Problem: What does the surface under this binder look like?

Solution: The target is an SCP domain-containing protein from Prunus. The binder, a minibinder of 74 residues built from helices and loops, covers a patch centered on an exposed loop near the end of the target's chain. That loop offers a broad aromatic ring, a greasy leucine, a proline and an acidic glutamate. Beside it lie polar stretches with exposed backbone, a histidine and another glutamate. Everything here is computed: the structures are models, and each verdict on binding comes from a predicted interface score, not a measurement.

Target sequence: MGSVAKFLLAFLCINIWPQATEALRFQFRVQTANAHDFLRVHNNARKQIGLPPLEWDEKLAEFARHTANLRAVSGCGMIHSNGPYGENIFWGGGKQLWGGRFAVKSWSHEKKFYNHKTNSCVPGHMCGHYTQIVWKDTKRVGCARAACTNGGGHLIICNYDPPGNWLGEKPY
Starting binder: MTEAQRRVRRAIDEGDPRVPEIFASYPSEVRASVIRAFRRTFRNGNPYTVEEIAAAFGMTPEELLAFIRREKER

Here is the predicted structure of the unmutated complex.
Amino acid sequence: MGSVAKFLLAFLCINIWPQATEALRFQFRVQTANAHDFLRVHNNARKQIGLPPLEWDEKLAEFARHTANLRAVSGCGMIHSNGPYGENIFWGGGKQLWGGRFAVKSWSHEKKFYNHKTNSCVPGHMCGHYTQIVWKDTKRVGCARAACTNGGGHLIICNYDPPGNWLGEKPY
Amino acid sequence: MTEAQRRVRRAIDEGDPRVPEIFASYPSEVRASVIRAFRRTFRNGNPYTVEEIAAAFGMTPEELLAFIRREKER
Repeated sequence: MGSVAKFLLAFLCINIWPQATEALRFQFRVQTANAHDFLRVHNNARKQIGLPPLEWDEKLAEFARHTANLRAVSGCGMIHSNGPYGENIFWGGGKQLWGGRFAVKSWSHEKKFYNHKTNSCVPGHMCGHYTQIVWKDTKRVGCARAACTNGGGHLIICNYDPPGNWLGEKPY
Repeated sequence: MTEAQRRVRRAIDEGDPRVPEIFASYPSEVRASVIRAFRRTFRNGNPYTVEEIAAAFGMTPEELLAFIRREKER
């Protein structure tokens, strides 16, 4: 009785465990790959100017996901959360599959419009997404992507902690 | 955000010339709360300058920066 019971318990765990583990590993790999894509492009931009890398923070990613999901079902507007974190928002319309790497690269390319000596953007251009990415005191980032329910594209949001873009301060 | 913070931010973003009057219409504690809403900015196109925000609130740049430094250190 005891030996058969131990064998049956081990058999059930083995048969269930591999299938459950495979599904969990797939979901973990998908989420980790998304996080790696977001994080790698951020840290490429920071490395270019000698800043330490950001770390991924799942709490920030969940905050970004909540905001993105709310906006996605209510017209997909690029409306800031006004929460305690720094925040970058991207919207991509049409039939294209907008990804997180593209969004972060687009924000990082605003470097060409940023004048570090004057701490200003070229007139008529945005550079505030770039300055948040390279904010020296920011340690953590988390991002999310949501599909617009009106069929109008995708929102991609990243949140940053500590927040950057303090009025009157340079990012680096 | 409070209603006062939203009203003043919208007026600034829309270039409303009455921002100083709108801001001055609030009690001192509400005015402090509104200033705190501008400690960081995501204005489309360009970040606000210290001079632009200070002028909008009827403050000197030095007064505004001192306020922001206190808020950052909280």

In the starting model, the binder's R39, R40 and I68 pack on the target's W166, while T41, V50 and I68 pack on its L167. The binder's K72 forms a salt bridge with the target's E169. This is the first parent sequence.

## Trial 1

Problem: N44 sits in the binder's loop between helices 3 and 4. Indicate whether N44K raises, lowers, or preserves predicted binding to the target.

Solution: It lowers it, by a large margin in the prediction, so the parent sequence stands. N44 has no steady contact with the target, and the model with K44 does not settle into a trustworthy pose. The mutation swaps a neutral side chain for a longer, positively charged one, but the contacts don't explain why that should cost so much.

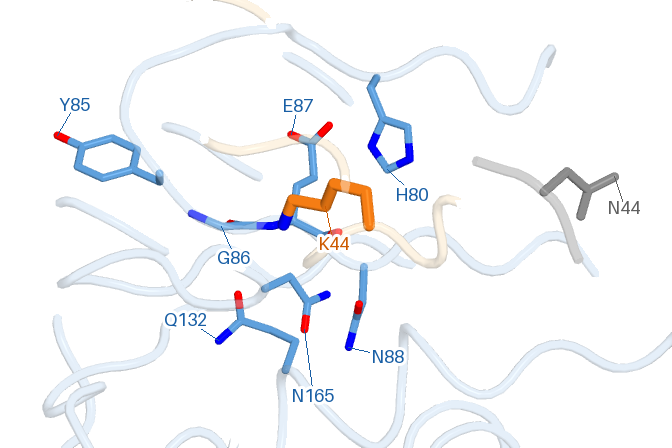
N44K laid onto the earlier design's pose, near the target's H80, E87 and N165, with the old side chain in gray, the new one in orange and the target's residues in blue. In every panel, a dashed line is a polar contact in that particular model; the discussion ignores those that don't recur across predictions.

## Trial 2

Problem: F42N and P47E fall in the same loop, and I68V in helix 5. Would the F42N/P47E/I68V variant hurt the binder's predicted grip on the target?

Solution: No, it is predicted to improve it, and all three mutations enter the parent sequence. F42 and P47 have no steady contact with the target. N42 now lightly meets the target's H80 and G128, and E47 its H125 and M126. V68 keeps its packing on L167 but gives up W166, while the binder's L64 gains contact with L167. Polar side chains probably suit the loop's polar surroundings better, though the three mutations cannot be separated.

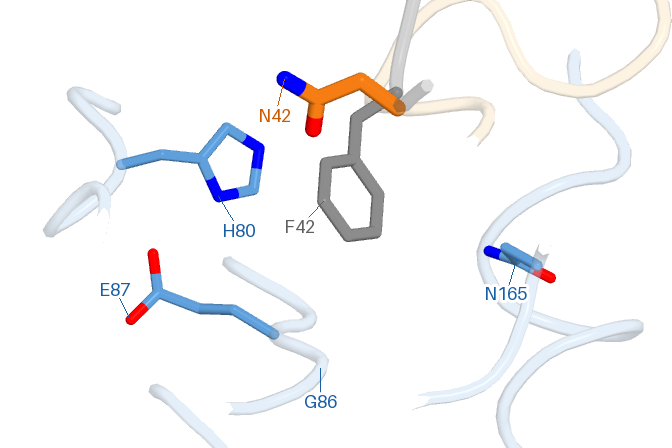
F42N, close to the target's H80, G86, E87 and N165.

## Trial 3

Problem: R40Q, T41P and N46R all change the loop after helix 3. Is the R40Q/T41P/N46R variant predicted to bind the target more strongly?

Solution: No, it appears to bind more weakly, and the parent sequence is kept. The binder shifts on the target. R40 had packed on P163, N165 and W166; Q40 instead packs on H80 and hydrogen-bonds to it and to the backbone of Y85. T41 had held N165 and L167; P41 meets H80, G128 and H129. R46 has no steady contact. The binder's Q5 gains N82, but L64 loses L167. The new polar contacts may not repay the lost ones, and no single mutation can be blamed.

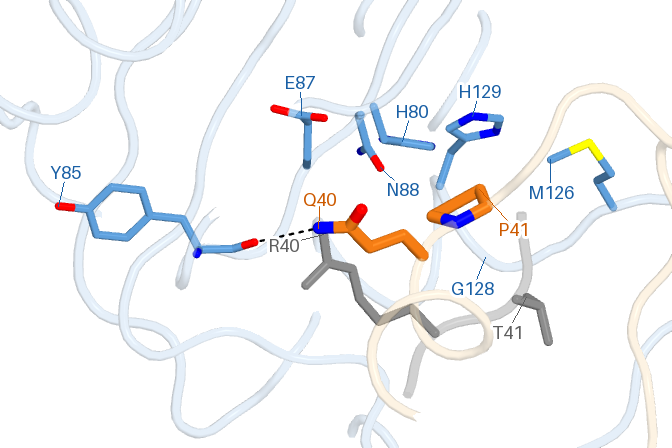
R40Q and T41P, with the old binder laid onto the new pose, near the target's H80, Y85, E87 and G128.

## Trial 4

Problem: Y26F lies in a loop, T41P in the loop after helix 3, and E63Q in helix 5. I am working through a panel of designs and would appreciate your view: is Y26F/T41P/E63Q predicted to make the binder stick better?

Solution: No, it is predicted to make binding worse, so the parent sequence remains. Y26 and E63 have no steady contact with the target. T41 hydrogen-bonds to N165 through both its backbone and its side chain, and packs on L167. Proline has no hydroxyl to replace the side-chain bond, which may contribute. The new model's pose is too uncertain to say more.

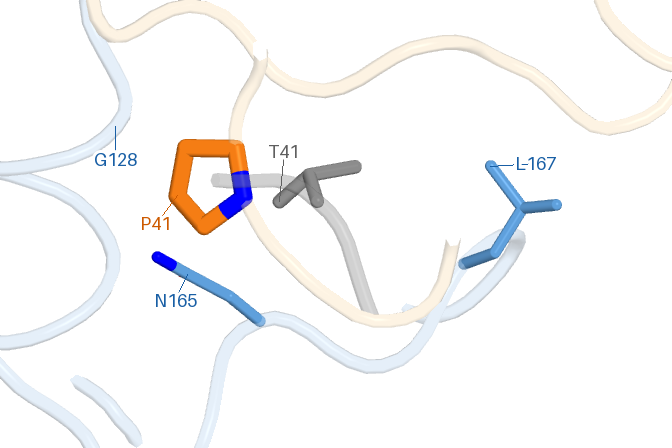
T41P laid onto the earlier design's pose, near the target's G128, N165 and L167.

## Trial 5

Problem: R40Q and T41P return, this time with A66E in helix 5. Indicate whether R40Q/T41P/A66E raises, lowers, or preserves predicted binding.

Solution: It lowers it, according to the prediction, and the parent sequence stays. R40's packing on P163, N165 and W166 and T41's hold on N165 and L167 are both put at risk, while A66 has no steady contact to lose. Glutamine is shorter than arginine and may cover that surface less well. With no reliable pose for the variant, this is only a suggestion.

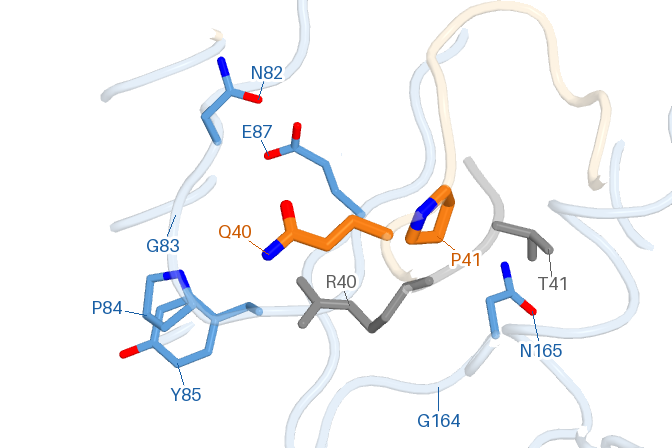
R40Q and T41P laid onto the earlier design's pose, near the target's Y85, E87, G164 and N165.

## Trial 6

Problem: I12L is in helix 1; T41P and R43V are in the loop after helix 3. Would the I12L/T41P/R43V variant hurt the binder's predicted grip?

Solution: No, it is predicted to improve it, and all three mutations join the parent sequence. The pose shifts. P41 leaves N165 and L167 for H80, G128 and H129, with a backbone hydrogen bond to H80. R43 only brushed H80, whereas V43 packs on M78, a sensible match of two nonpolar side chains. The binder's M1 gains H80 and N82, while R39 loses its backbone pairing with L167 and R40 its packing on P163 and N165. T41P appeared in weaker combinations before, so its value seems to depend on its partners. L12 has no steady contact.

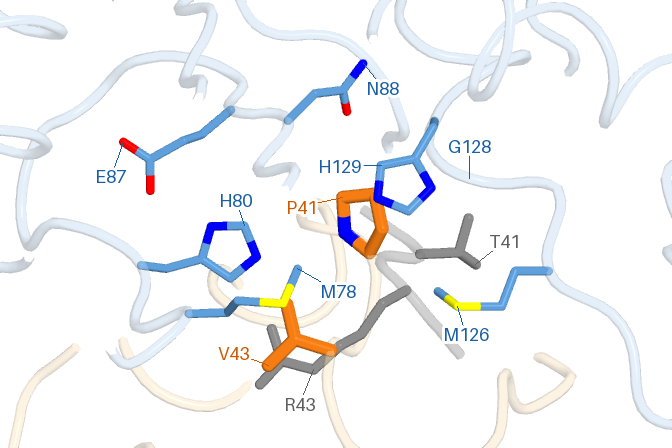
T41P and R43V, with the old binder laid onto the new pose, near the target's M78, H80, G128 and H129.

## Trial 7

Problem: E47Y changes one loop residue and nothing else. Is the E47Y variant predicted to bind the target more strongly?

Solution: No, it appears to bind more weakly, so E47 stays in the parent sequence. In the parent's pose, E47 packs on M126 and C127, and its side chain hydrogen-bonds to the backbone of C127 and G128. Y47 packs on S120, C121 and C127 without those bonds. The binder also shifts: M1, T2 and R39 lose contacts with H80, N82 and N165 respectively, though V68 gains W166. The likely cost is replacing a compact acid with a bulky aromatic.

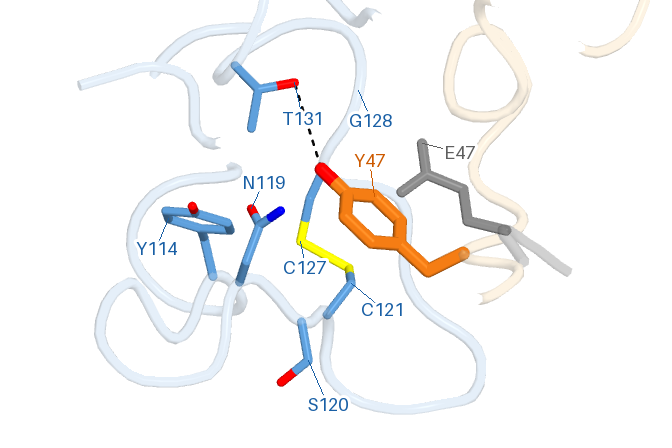
E47Y, with the old binder laid onto the new pose, near the target's S120, C121, C127 and G128.

## Trial 8

Problem: R7E is in helix 1, A37L in helix 3, and N42F and E47I in the loop. I would value your view on another design: is R7E/A37L/N42F/E47I predicted to stick better to the target?

Solution: No, it is predicted to be far worse, and the parent sequence is unchanged. I47 has no steady contact where E47 packed and hydrogen-bonded; a nonpolar side chain cannot make such bonds, which plausibly contributes. F42 packs on G128, and L37 only grazes N82. In the shifted pose, R39, R40 and P41 regain contacts around N165 and L167, but M1 loses H80 and N82. The four mutations share the result.

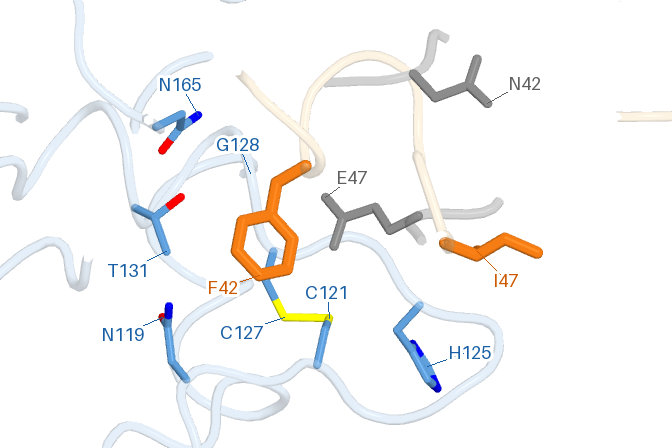
N42F and E47I, near the target's C121, H125, C127 and G128.

## Trial 9

Problem: R9L is in helix 1, A37L in helix 3, R40Q in the loop and E63Q in helix 5. Indicate whether R9L/A37L/R40Q/E63Q raises, lowers, or preserves predicted binding.

Solution: It raises it, in the prediction, and all four mutations enter the parent sequence. R40 now starts from a different place: it packs on H80 and E87, has a salt bridge with E87, and hydrogen-bonds to the backbone of S81, G83 and Y85. Q40 drops the salt bridge but still packs on H80 and hydrogen-bonds to the backbone of Y85 and E87. A neutral polar side chain can apparently serve here. Q5 gains N82, N42 gains M126 and V68 gains W166, while M1 loses H80 and N82. The other three changed residues have no steady contact, and the credit cannot be divided.

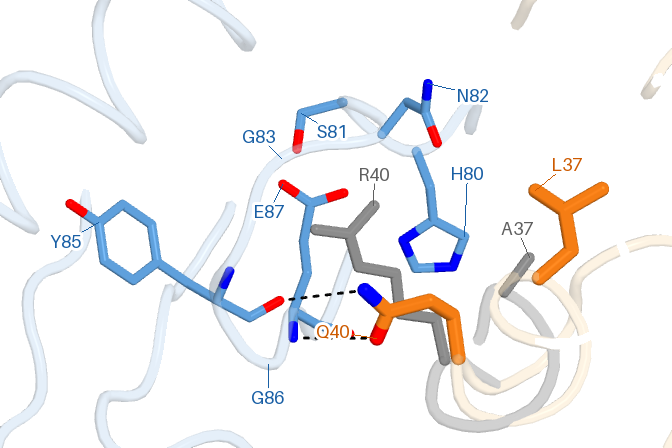
A37L and R40Q, near the target's H80, G83, Y85 and E87.

## Trial 10

Problem: R36N is in helix 3, I53E in helix 4 and L65S in helix 5. Would the R36N/I53E/L65S variant hurt the binder's predicted grip?

Solution: Yes, it is predicted to weaken binding greatly, so the parent sequence stays. I53 and L65 both pack on the target's L167, and R36 lightly touches N82 and G83. A charged glutamate and a small polar serine are poor partners for leucine, a likely part of the loss. The variant has no dependable pose, and the mutations are not tested apart.

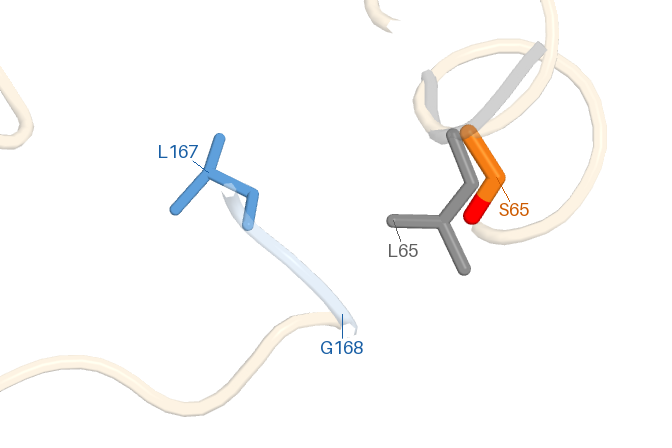
L65S laid onto the earlier design's pose, near the target's L167 and G168.

## Trial 11

Problem: N46R changes a single loop residue. Is the N46R variant predicted to bind the target more strongly?

Solution: Yes, it appears to bind more strongly, and R46 joins the parent sequence. Yet N46's light touch on M126 disappears, and R46 has no steady contact of its own. Elsewhere, R39 gains packing on P163. The gain belongs to this mutation, but the contacts give little explanation for it.

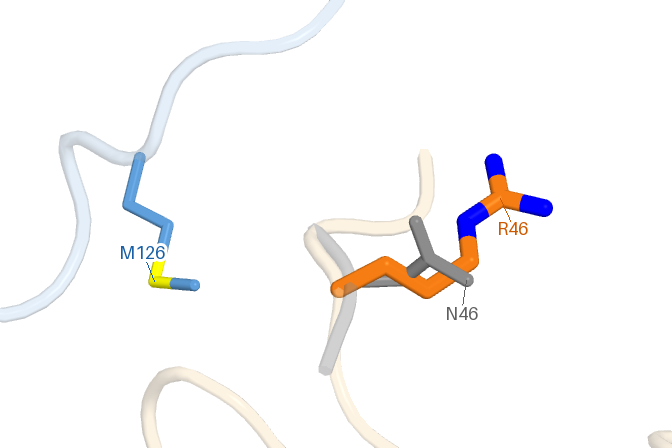
N46R, near the target's M126.

## Trial 12

Problem: D13E lengthens an acidic side chain in helix 1. Here is one more from the panel: is D13E predicted to make the binder stick better?

Solution: No, predicted binding stays roughly where it was, and the parent sequence keeps D13. Neither residue has a steady contact with the target, and the charge is the same, so little change is unsurprising.

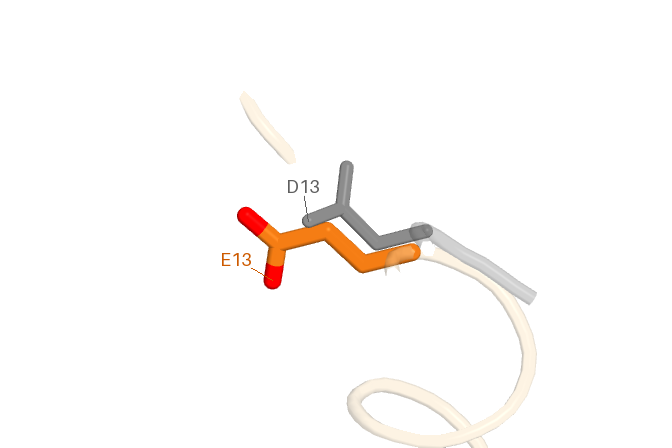
D13E, with no target residue close enough to be drawn.

## Trial 13

Problem: I35V is in helix 3; A66E and E73A are in helix 5. Indicate whether I35V/A66E/E73A raises, lowers, or preserves predicted binding.

Solution: It preserves it, as far as the prediction can tell, and the parent sequence is retained. V35 keeps I35's light touch on L167, as one nonpolar side chain replaces another. Positions 66 and 73 have no steady contact before or after.

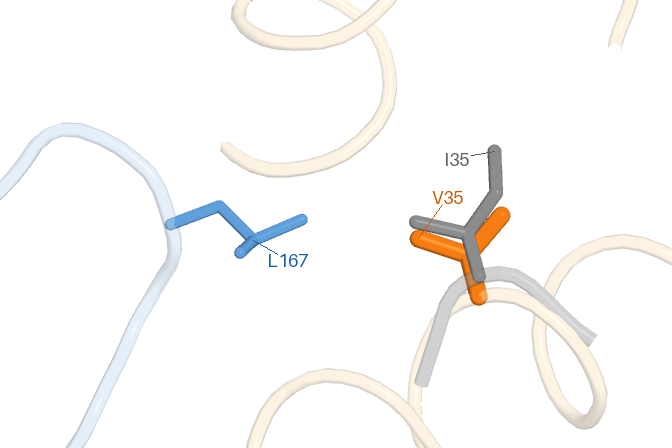
I35V, near the target's L167.

## Trial 14

Problem: R39A is at the end of helix 3, with Q40L, P41S and E47N in the loop that follows. Would the R39A/Q40L/P41S/E47N variant hurt the binder's predicted grip?

Solution: Yes, it is predicted to weaken binding by a large margin, so the parent sequence stands. The pose shifts. A39 keeps W166 but loses P163 and N165. L40 packs on P163 and W166, giving up H80 and the hydrogen bonds to the backbone of Y85 and E87, which its nonpolar side chain cannot make. S41 keeps only H80, N47 has just light contacts, and L65 loses L167. Losing polar contacts probably matters, but four mutations share the blame.

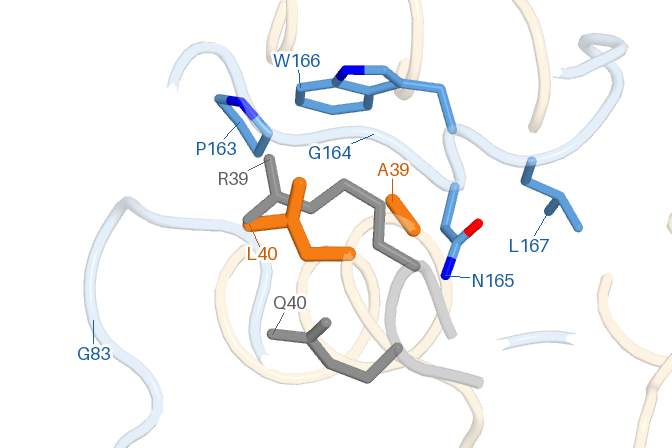
R39A and Q40L, with the old binder laid onto the new pose, near the target's P163, N165, W166 and L167.

## Trial 15

Problem: E47D shortens the loop's acidic side chain. Is the E47D variant predicted to bind the target more strongly?

Solution: No, it appears comparable, and the parent sequence keeps E47. D47 packs on M126 and hydrogen-bonds to the backbone of C127 and G128, though it loses the packing on C127. R39 trades P163 and its backbone bond to N165 for L167. Keeping the acid probably preserves what matters at this position.

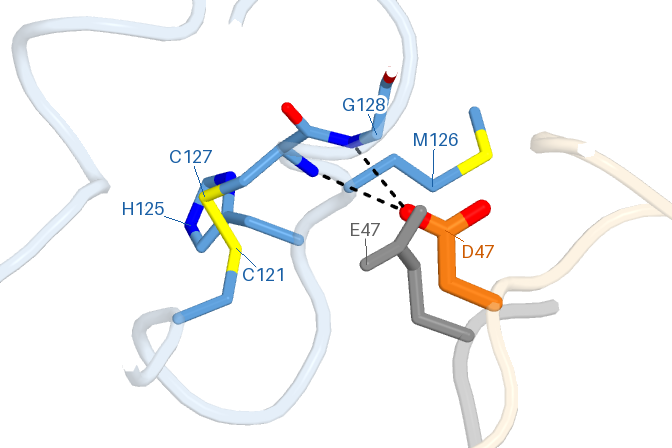
E47D, near the target's H125, M126, C127 and G128.

## The final design

Problem: Which sequence is the overall best?

Solution: It is the parent sequence as it stands after N46R, predicted to bind far better than the starting design. Whether it binds in reality is unknown.

Final binder: MTEAQRRVLRALDEGDPRVPEIFASYPSEVRASVIRLFRQPNVNGREYTVEEIAAAFGMTPEQLLAFVRREKER

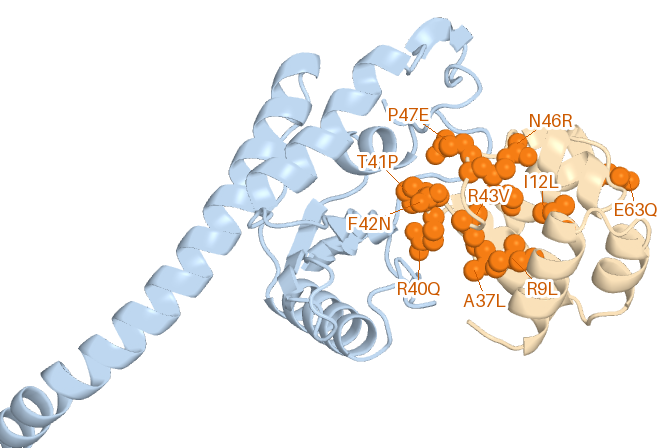
The whole final complex, with the target in pale blue, the binder in pale orange and the side chains that differ from the start as orange spheres.

## What this target wants

Problem: What do the predictions favor in a binder for this surface?

Solution: They favor a greasy cluster against L167, formed by I53, L65 and V68. Polar replacements at 53 and 65 fail together, so their separate costs are unknown. R39 covers P163, N165 and W166, and K72 pairs with E169; K72 is never varied.

In the loop, position 47 wants an acid: E and D are comparable, Y alone is worse, and I and N appear only in losing combinations. Position 40 seems to want a polar side chain that reaches the backbone of Y85 and E87. Q40 succeeds only in the later pose, and L40 falls in a losing group. P41 suits H80, G128 and H129 in the final setting, but fails in three earlier combinations. N42 fits beside M126.

R46 helps and K44 hurts, each tested alone, for reasons the contacts don't show. What to avoid, then, is polarity against L167, loss of the acid at 47, and the assumption that a mutation keeps its value when its neighbors change.